The target is large ribosomal subunit protein uL30, or possibly one domain of it: MTEDAVARPIRATWRKSAIGYSEDMKATVASLGFRKLNQTRDLPDTPAVRGMLKKVDFLVAVDGEPWQPPTRSRYKIPRTRSKKKHTRGR

The starting nanobody, numbered sequentially along the chain rather than by an antibody scheme: QVQLQESGGGSVQAGGSLTLSCAASGYTDDILAMGWFRQAPGKENEGVAAIWIEFNEPTYADSVKGRFTISRDNAKDTVYLRMNSLKPEDTAIYYCASLLPGTRYWSDADYWGQGTQVTVSS

All structures and effects on binding described here are computed predictions, not measurements.

## Trial 1

T59K with T103E ranks far lower than the starting design. In the binder's CDR2, T59 packs on target A7 and hydrogen-bonds to its backbone, while T103 in CDR3 only grazes target P9. Lysine may be too long to replace that short-range bond, but the variant has no reliable pose, and either substitution could be responsible.

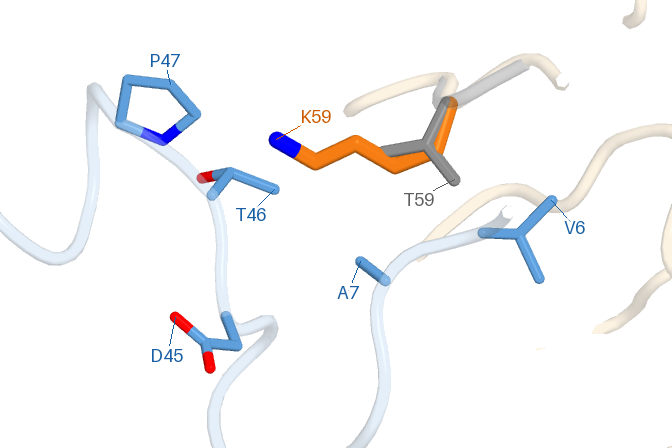
T59K, overlaid on the parent's pose near target V6, A7 and T46, with the old side chain gray, the new one orange and target residues blue. The close-ups each come from a single predicted structure, whose polar contacts are dashed; the text counts only contacts that most of the models share.

## Trial 2

L99A, G102A and R104K together are predicted to destabilize the complex severely. In the parent's CDR3, L99 rests on target P9, the backbone of G102 hydrogen-bonds to target D42, and R104 forms a salt bridge with target D63. The substitutions look mild, yet no convincing pose emerges. Lost hydrophobic bulk, a restricted backbone or altered charge geometry could each contribute.

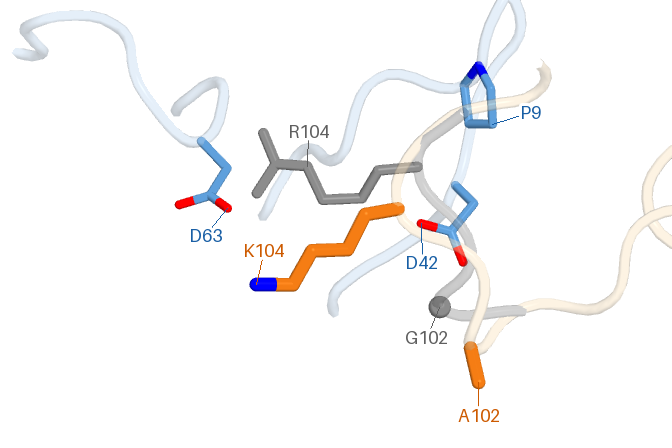
R104K and G102A, overlaid on the parent's pose near target P9, D42 and D63.

## Trial 3

Combining E54K, L99K and Y105H drops the design far down the ranking. Binder E54 pairs with target R41, so lysine would turn attraction into repulsion. L99K puts a charge at the nonpolar contact with target P9, whereas Y105 only brushes target R8 and P9. Without a dependable pose, these explanations remain inferences.

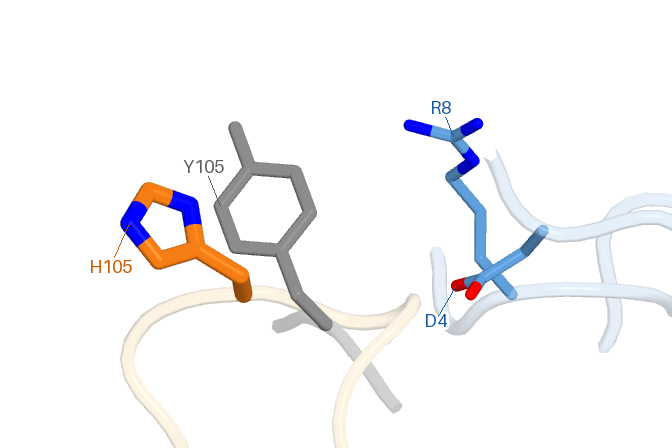
Y105H, overlaid on the parent's pose near target D4 and R8.

## Trial 4

E54Y plus P101L is predicted to be very damaging. Tyrosine cannot keep the salt bridge from binder E54 to target R41. Binder P101 hardly reaches target D42, but its ring may help shape CDR3. The variant's placement is uncertain, and the two effects cannot be separated.

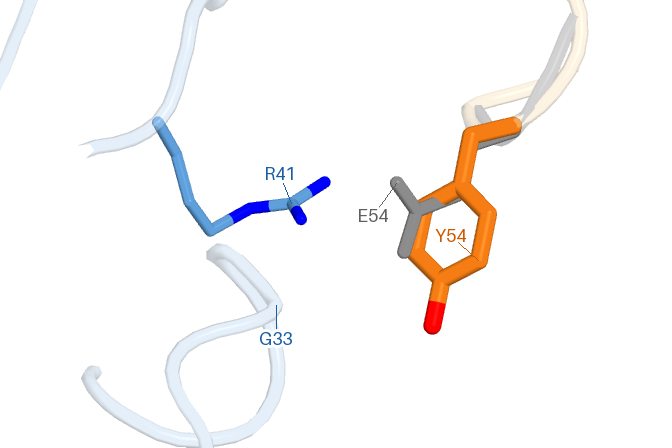
E54Y, overlaid on the parent's pose near target G33 and R41.

## Trial 5

T59K, L99D and S107N give a design that ranks far below the parent. Again the threonine bonded to target A7 is gone, and aspartate is a poor chemical match for target P9, where L99 packs. Binder S107 has no persistent contact to lose. No trustworthy pose is available to show which change matters most.

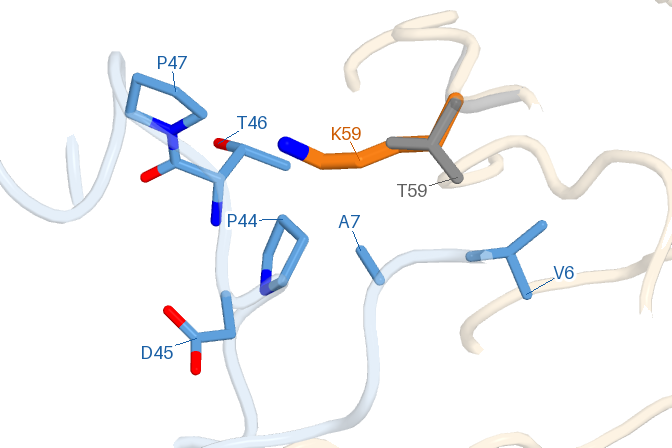
T59K, overlaid on the parent's pose near target V6, A7 and P44 to P47.

## Trial 6

The pair T59S and G102T is predicted to destabilize the complex greatly, leaving no well-defined pose. Serine keeps the hydroxyl of binder T59 but lacks its methyl group, which may help it pack on target A7. Branched threonine at binder 102 could disturb the backbone bond to target D42.

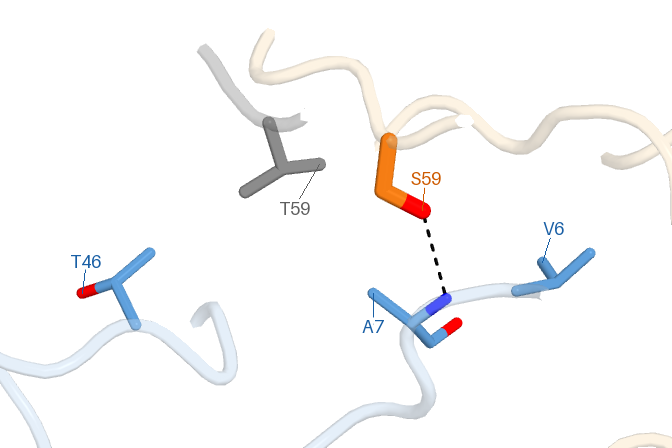
T59S, with target V6, A7 and T46.

## Trial 7

D29S with E57A is predicted to be tolerated, ranking about level with the parent, which is retained. Binder position 29 makes no lasting contact either way. A57 gives up the hydrogen bond and packing that E57 makes with target T46, suggesting they are dispensable. Elsewhere, binder F55 loses target L32, while framework E44 gains a bond to the backbone of target M1.

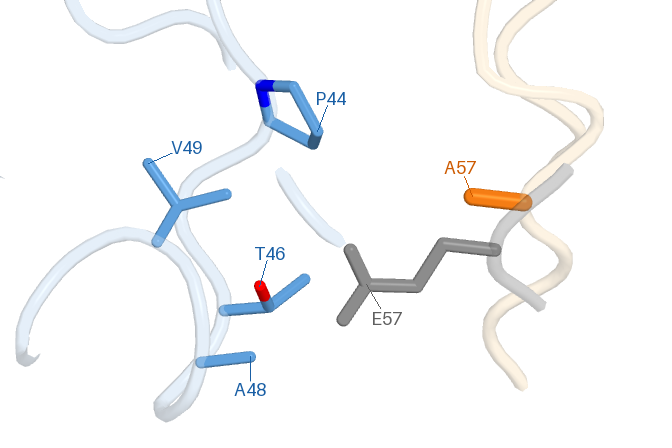
E57A, with target P44, T46, A48 and V49.

## Trial 8

With L32F and R104Q, the design ranks much lower. The binder's L32, in CDR1, packs on target D42, where phenylalanine may be too bulky. Glutamine removes the charge that pairs binder 104 with target D63. The variant cannot be placed with confidence, so neither explanation is established.

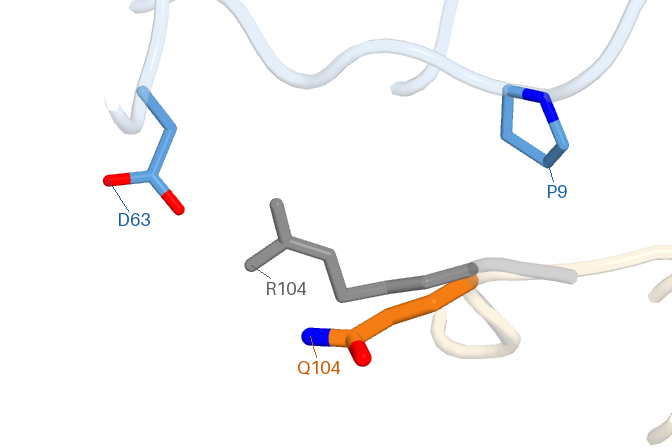
R104Q, overlaid on the parent's pose near target P9 and D63.

## Trial 9

W52F with E57A ranks higher and becomes the parent. Binder W52 packs on target R8, P9, L43 and P44; the smaller F52 keeps R8, P9 and P44 and trades L43 for A7. A57 leaves target T46 and just skims P44. Binder L32 now reaches target P9, and Y105 packs on target R8.

Since E57A was part of a neutral pair in trial 7, W52F is the likelier contributor, perhaps because a smaller ring lets neighboring residues settle closer.

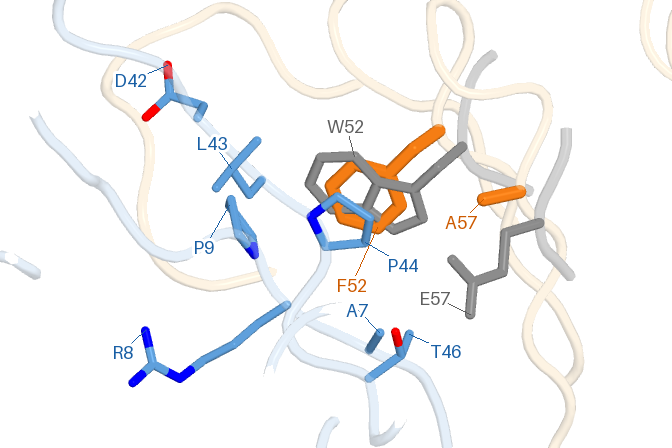
W52F and E57A, with target A7 to P9, D42 to P44 and T46.

## Trial 10

A57L, G102N and Y105R are together predicted to be damaging. L57 packs on target P44, and N102 adds a hydrogen bond to target R11 while keeping the backbone bond to D42. However, R105 abandons the tyrosine's packing on target R8 and only grazes E3, and binder F55 loses target L32. The losses may outweigh the gains, though no single substitution can be blamed.

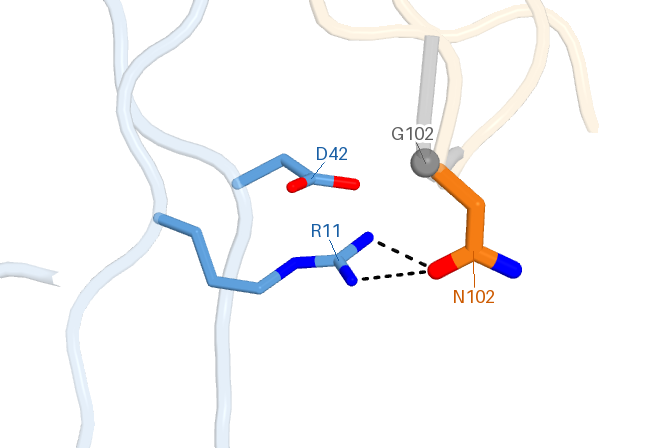
G102N, with target R11 and D42.

## Trial 11

R104F plus D108N is predicted to stabilize the complex, and both are carried forward. In the current parent, binder R104 sits near the like charge of target R8. F104 removes that repulsion, packs on target P9 and R11, and hydrogen-bonds to R8 through its backbone. An aromatic ring suits proline and the aliphatic stem of arginine. Binder 108 makes no steady contact before or after, so R104F offers the clearer explanation, although it is not tested alone.

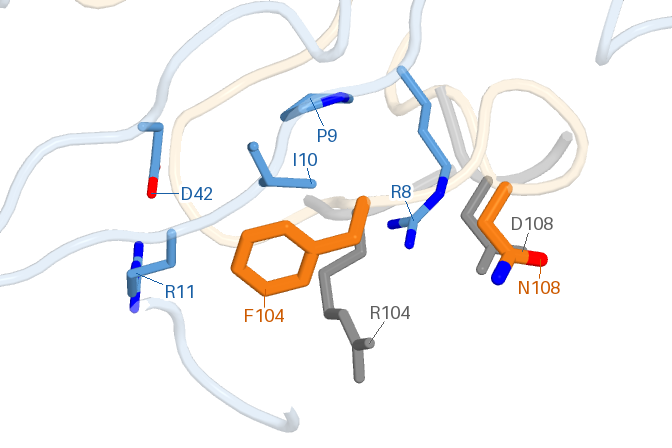
R104F and D108N, with target R8 to R11 and D42.

## Trial 12

Y105R with S107I leaves the ranking essentially unchanged, and the parent stays. Binder 105 exchanges packing on target R8 for packing and a salt bridge with target E3. I107 loses serine's side-chain hydrogen bond to E3, keeps the backbone bond, and packs on target M1 and E3. These exchanges appear to balance.

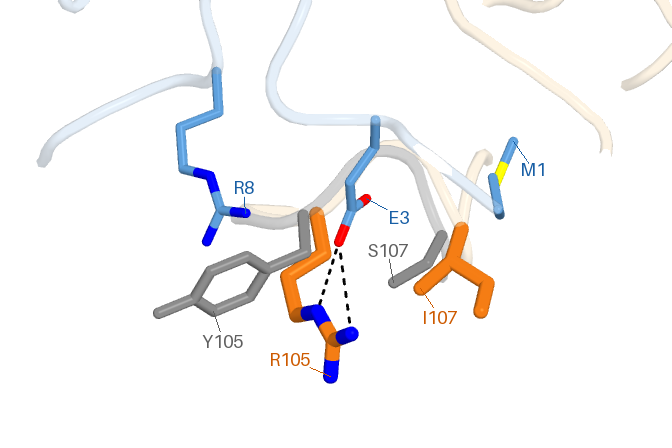
S107I and Y105R, with target M1, E3 and R8.

## Trial 13

F104R and W106F are predicted to be strongly damaging. R104 only brushes target R8 and P9, losing the phenylalanine's packing and backbone bond. Binder W106 packs on target E3, V6 and R8, bonds to E3 through its backbone, and donates a hydrogen bond to the backbone of A7. F106, lacking the indole NH, merely packs on A7.

Binder F52 also loses packing on target R8, and T59 on A7. Binder Y105 and S107 shift to target D4 and A57 packs on P44, evidently without compensating. Both substitutions plausibly contribute.

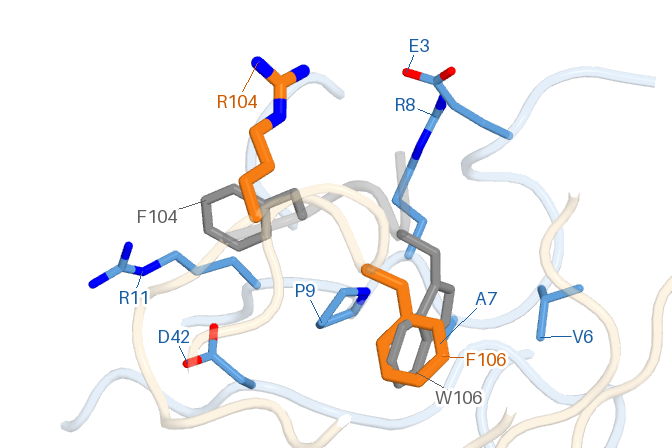
W106F and F104R, with target E3, V6 to P9, R11 and D42.

## Trial 14

N56G, Y105R and S107I together rank higher, making this the new parent. As in trial 12, R105 leaves target R8 for a salt bridge with E3, and I107 trades a side-chain hydrogen bond for packing on target M1 and E3. Binder A57 gains packing on target P44, while F52 loses R8.

The only difference from trial 12 is N56G, so it accounts for the improvement in this background. Neither asparagine nor glycine holds a contact with the target, so the effect is probably indirect, perhaps an easier turn in CDR2.

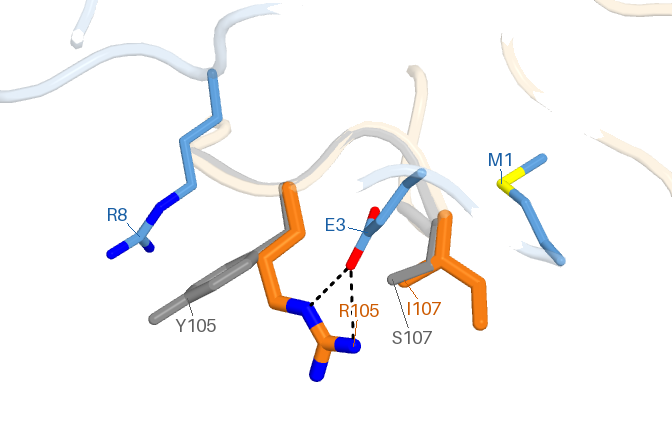
S107I and Y105R, with target M1, E3 and R8.

## Trial 15

L32I, F52Y and P101M send the design far lower in the ranking, with no credible pose. The binder's L32 packs on target P9 and D42, and isoleucine branches differently. F52 lies against target A7, P9, L43 and P44, a nonpolar patch that may not accommodate a hydroxyl. Binder P101 only skims target R11 and D42, but replacing it could loosen the loop.

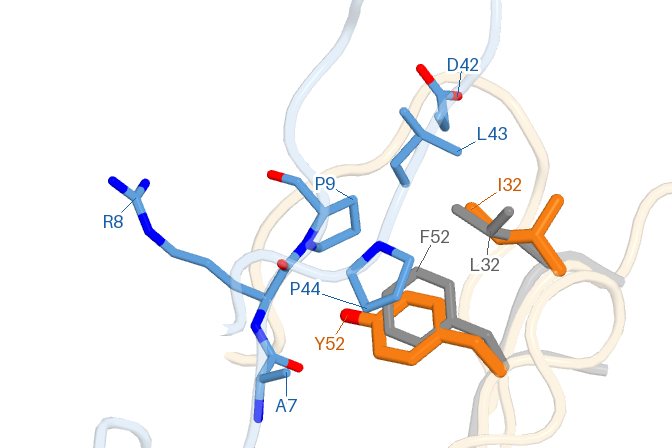
F52Y and L32I, overlaid on the parent's pose near target A7 to P9 and D42 to P44.

## Trial 16

The reversions F52W, R105Y and I107S are predicted to destabilize the complex sharply. They put a larger ring back at the patch around target P9 and P44, and remove the side chains that pair with target E3 and pack on M1. The variant has no reliable pose. All three residues were compatible with the starting pose, so their effect seems to depend on the surrounding sequence.

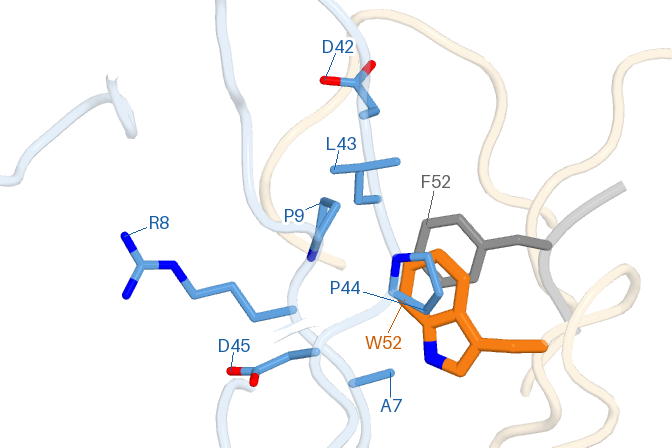
F52W, with target A7 to P9 and D42 to D45.

## Trial 17

G102L, F104Q and R105Q rank far below the parent. Glutamines replace both the ring packed on target P9 and R11 and the charge paired with target E3. Leucine adds bulk where binder G102 lightly touches target R11 and D42. The pose becomes uncertain, and the individual costs are unknown.

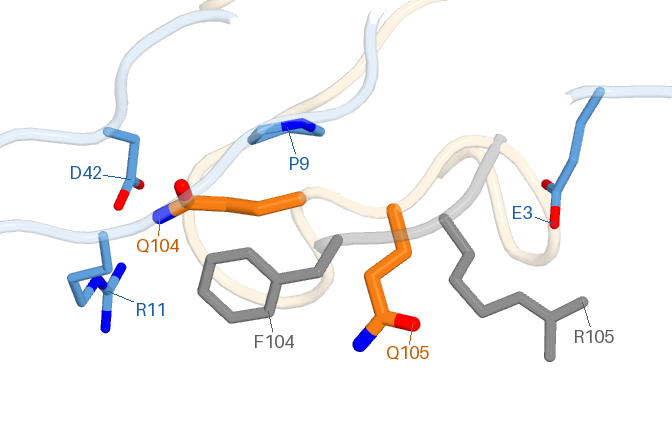
F104Q and R105Q, overlaid on the parent's pose near target E3, P9, R11 and D42.

## The final design

The best design comes from trial 14 and carries W52F, N56G, E57A, R104F, Y105R, S107I and D108N. It ranks far higher than the start, with a confidently predicted interface.

Its sequence: QVQLQESGGGSVQAGGSLTLSCAASGYTDDILAMGWFRQAPGKENEGVAAIFIEFGAPTYADSVKGRFTISRDNAKDTVYLRMNSLKPEDTAIYYCASLLPGTFRWINADYWGQGTQVTVSS

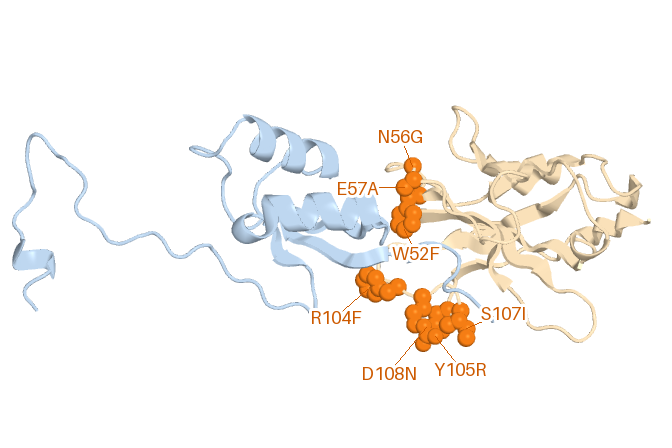
The whole final complex, with the target pale blue, the binder pale orange and side chains that differ from the start as orange spheres.

## What the target wants

The predictions favor nonpolar packing around target P9, L43 and P44. Binder L32, F52, L99 and F104 surround P9, while F55 covers target L32, L43, P44 and V49. Phenylalanine appears to suit binder 52 and 104, and small residues suit 56 and 57.

Along the target's N-terminal stretch, the predictions favor backbone hydrogen bonds supported by packing. Binder T59 and W106 bond to target A7, and framework N45 and G47 to target T2. Binder F37, I107 and W112 pack on target M1. R105 pairs with target E3, although R105 and I107 bring no gain as a pair without G56.

The predictions argue against a charge at binder 99, arginine at 104 beside target R8, and replacing T59, G102 or W106. These cautions all come from combined substitutions, so they are less certain for any one position.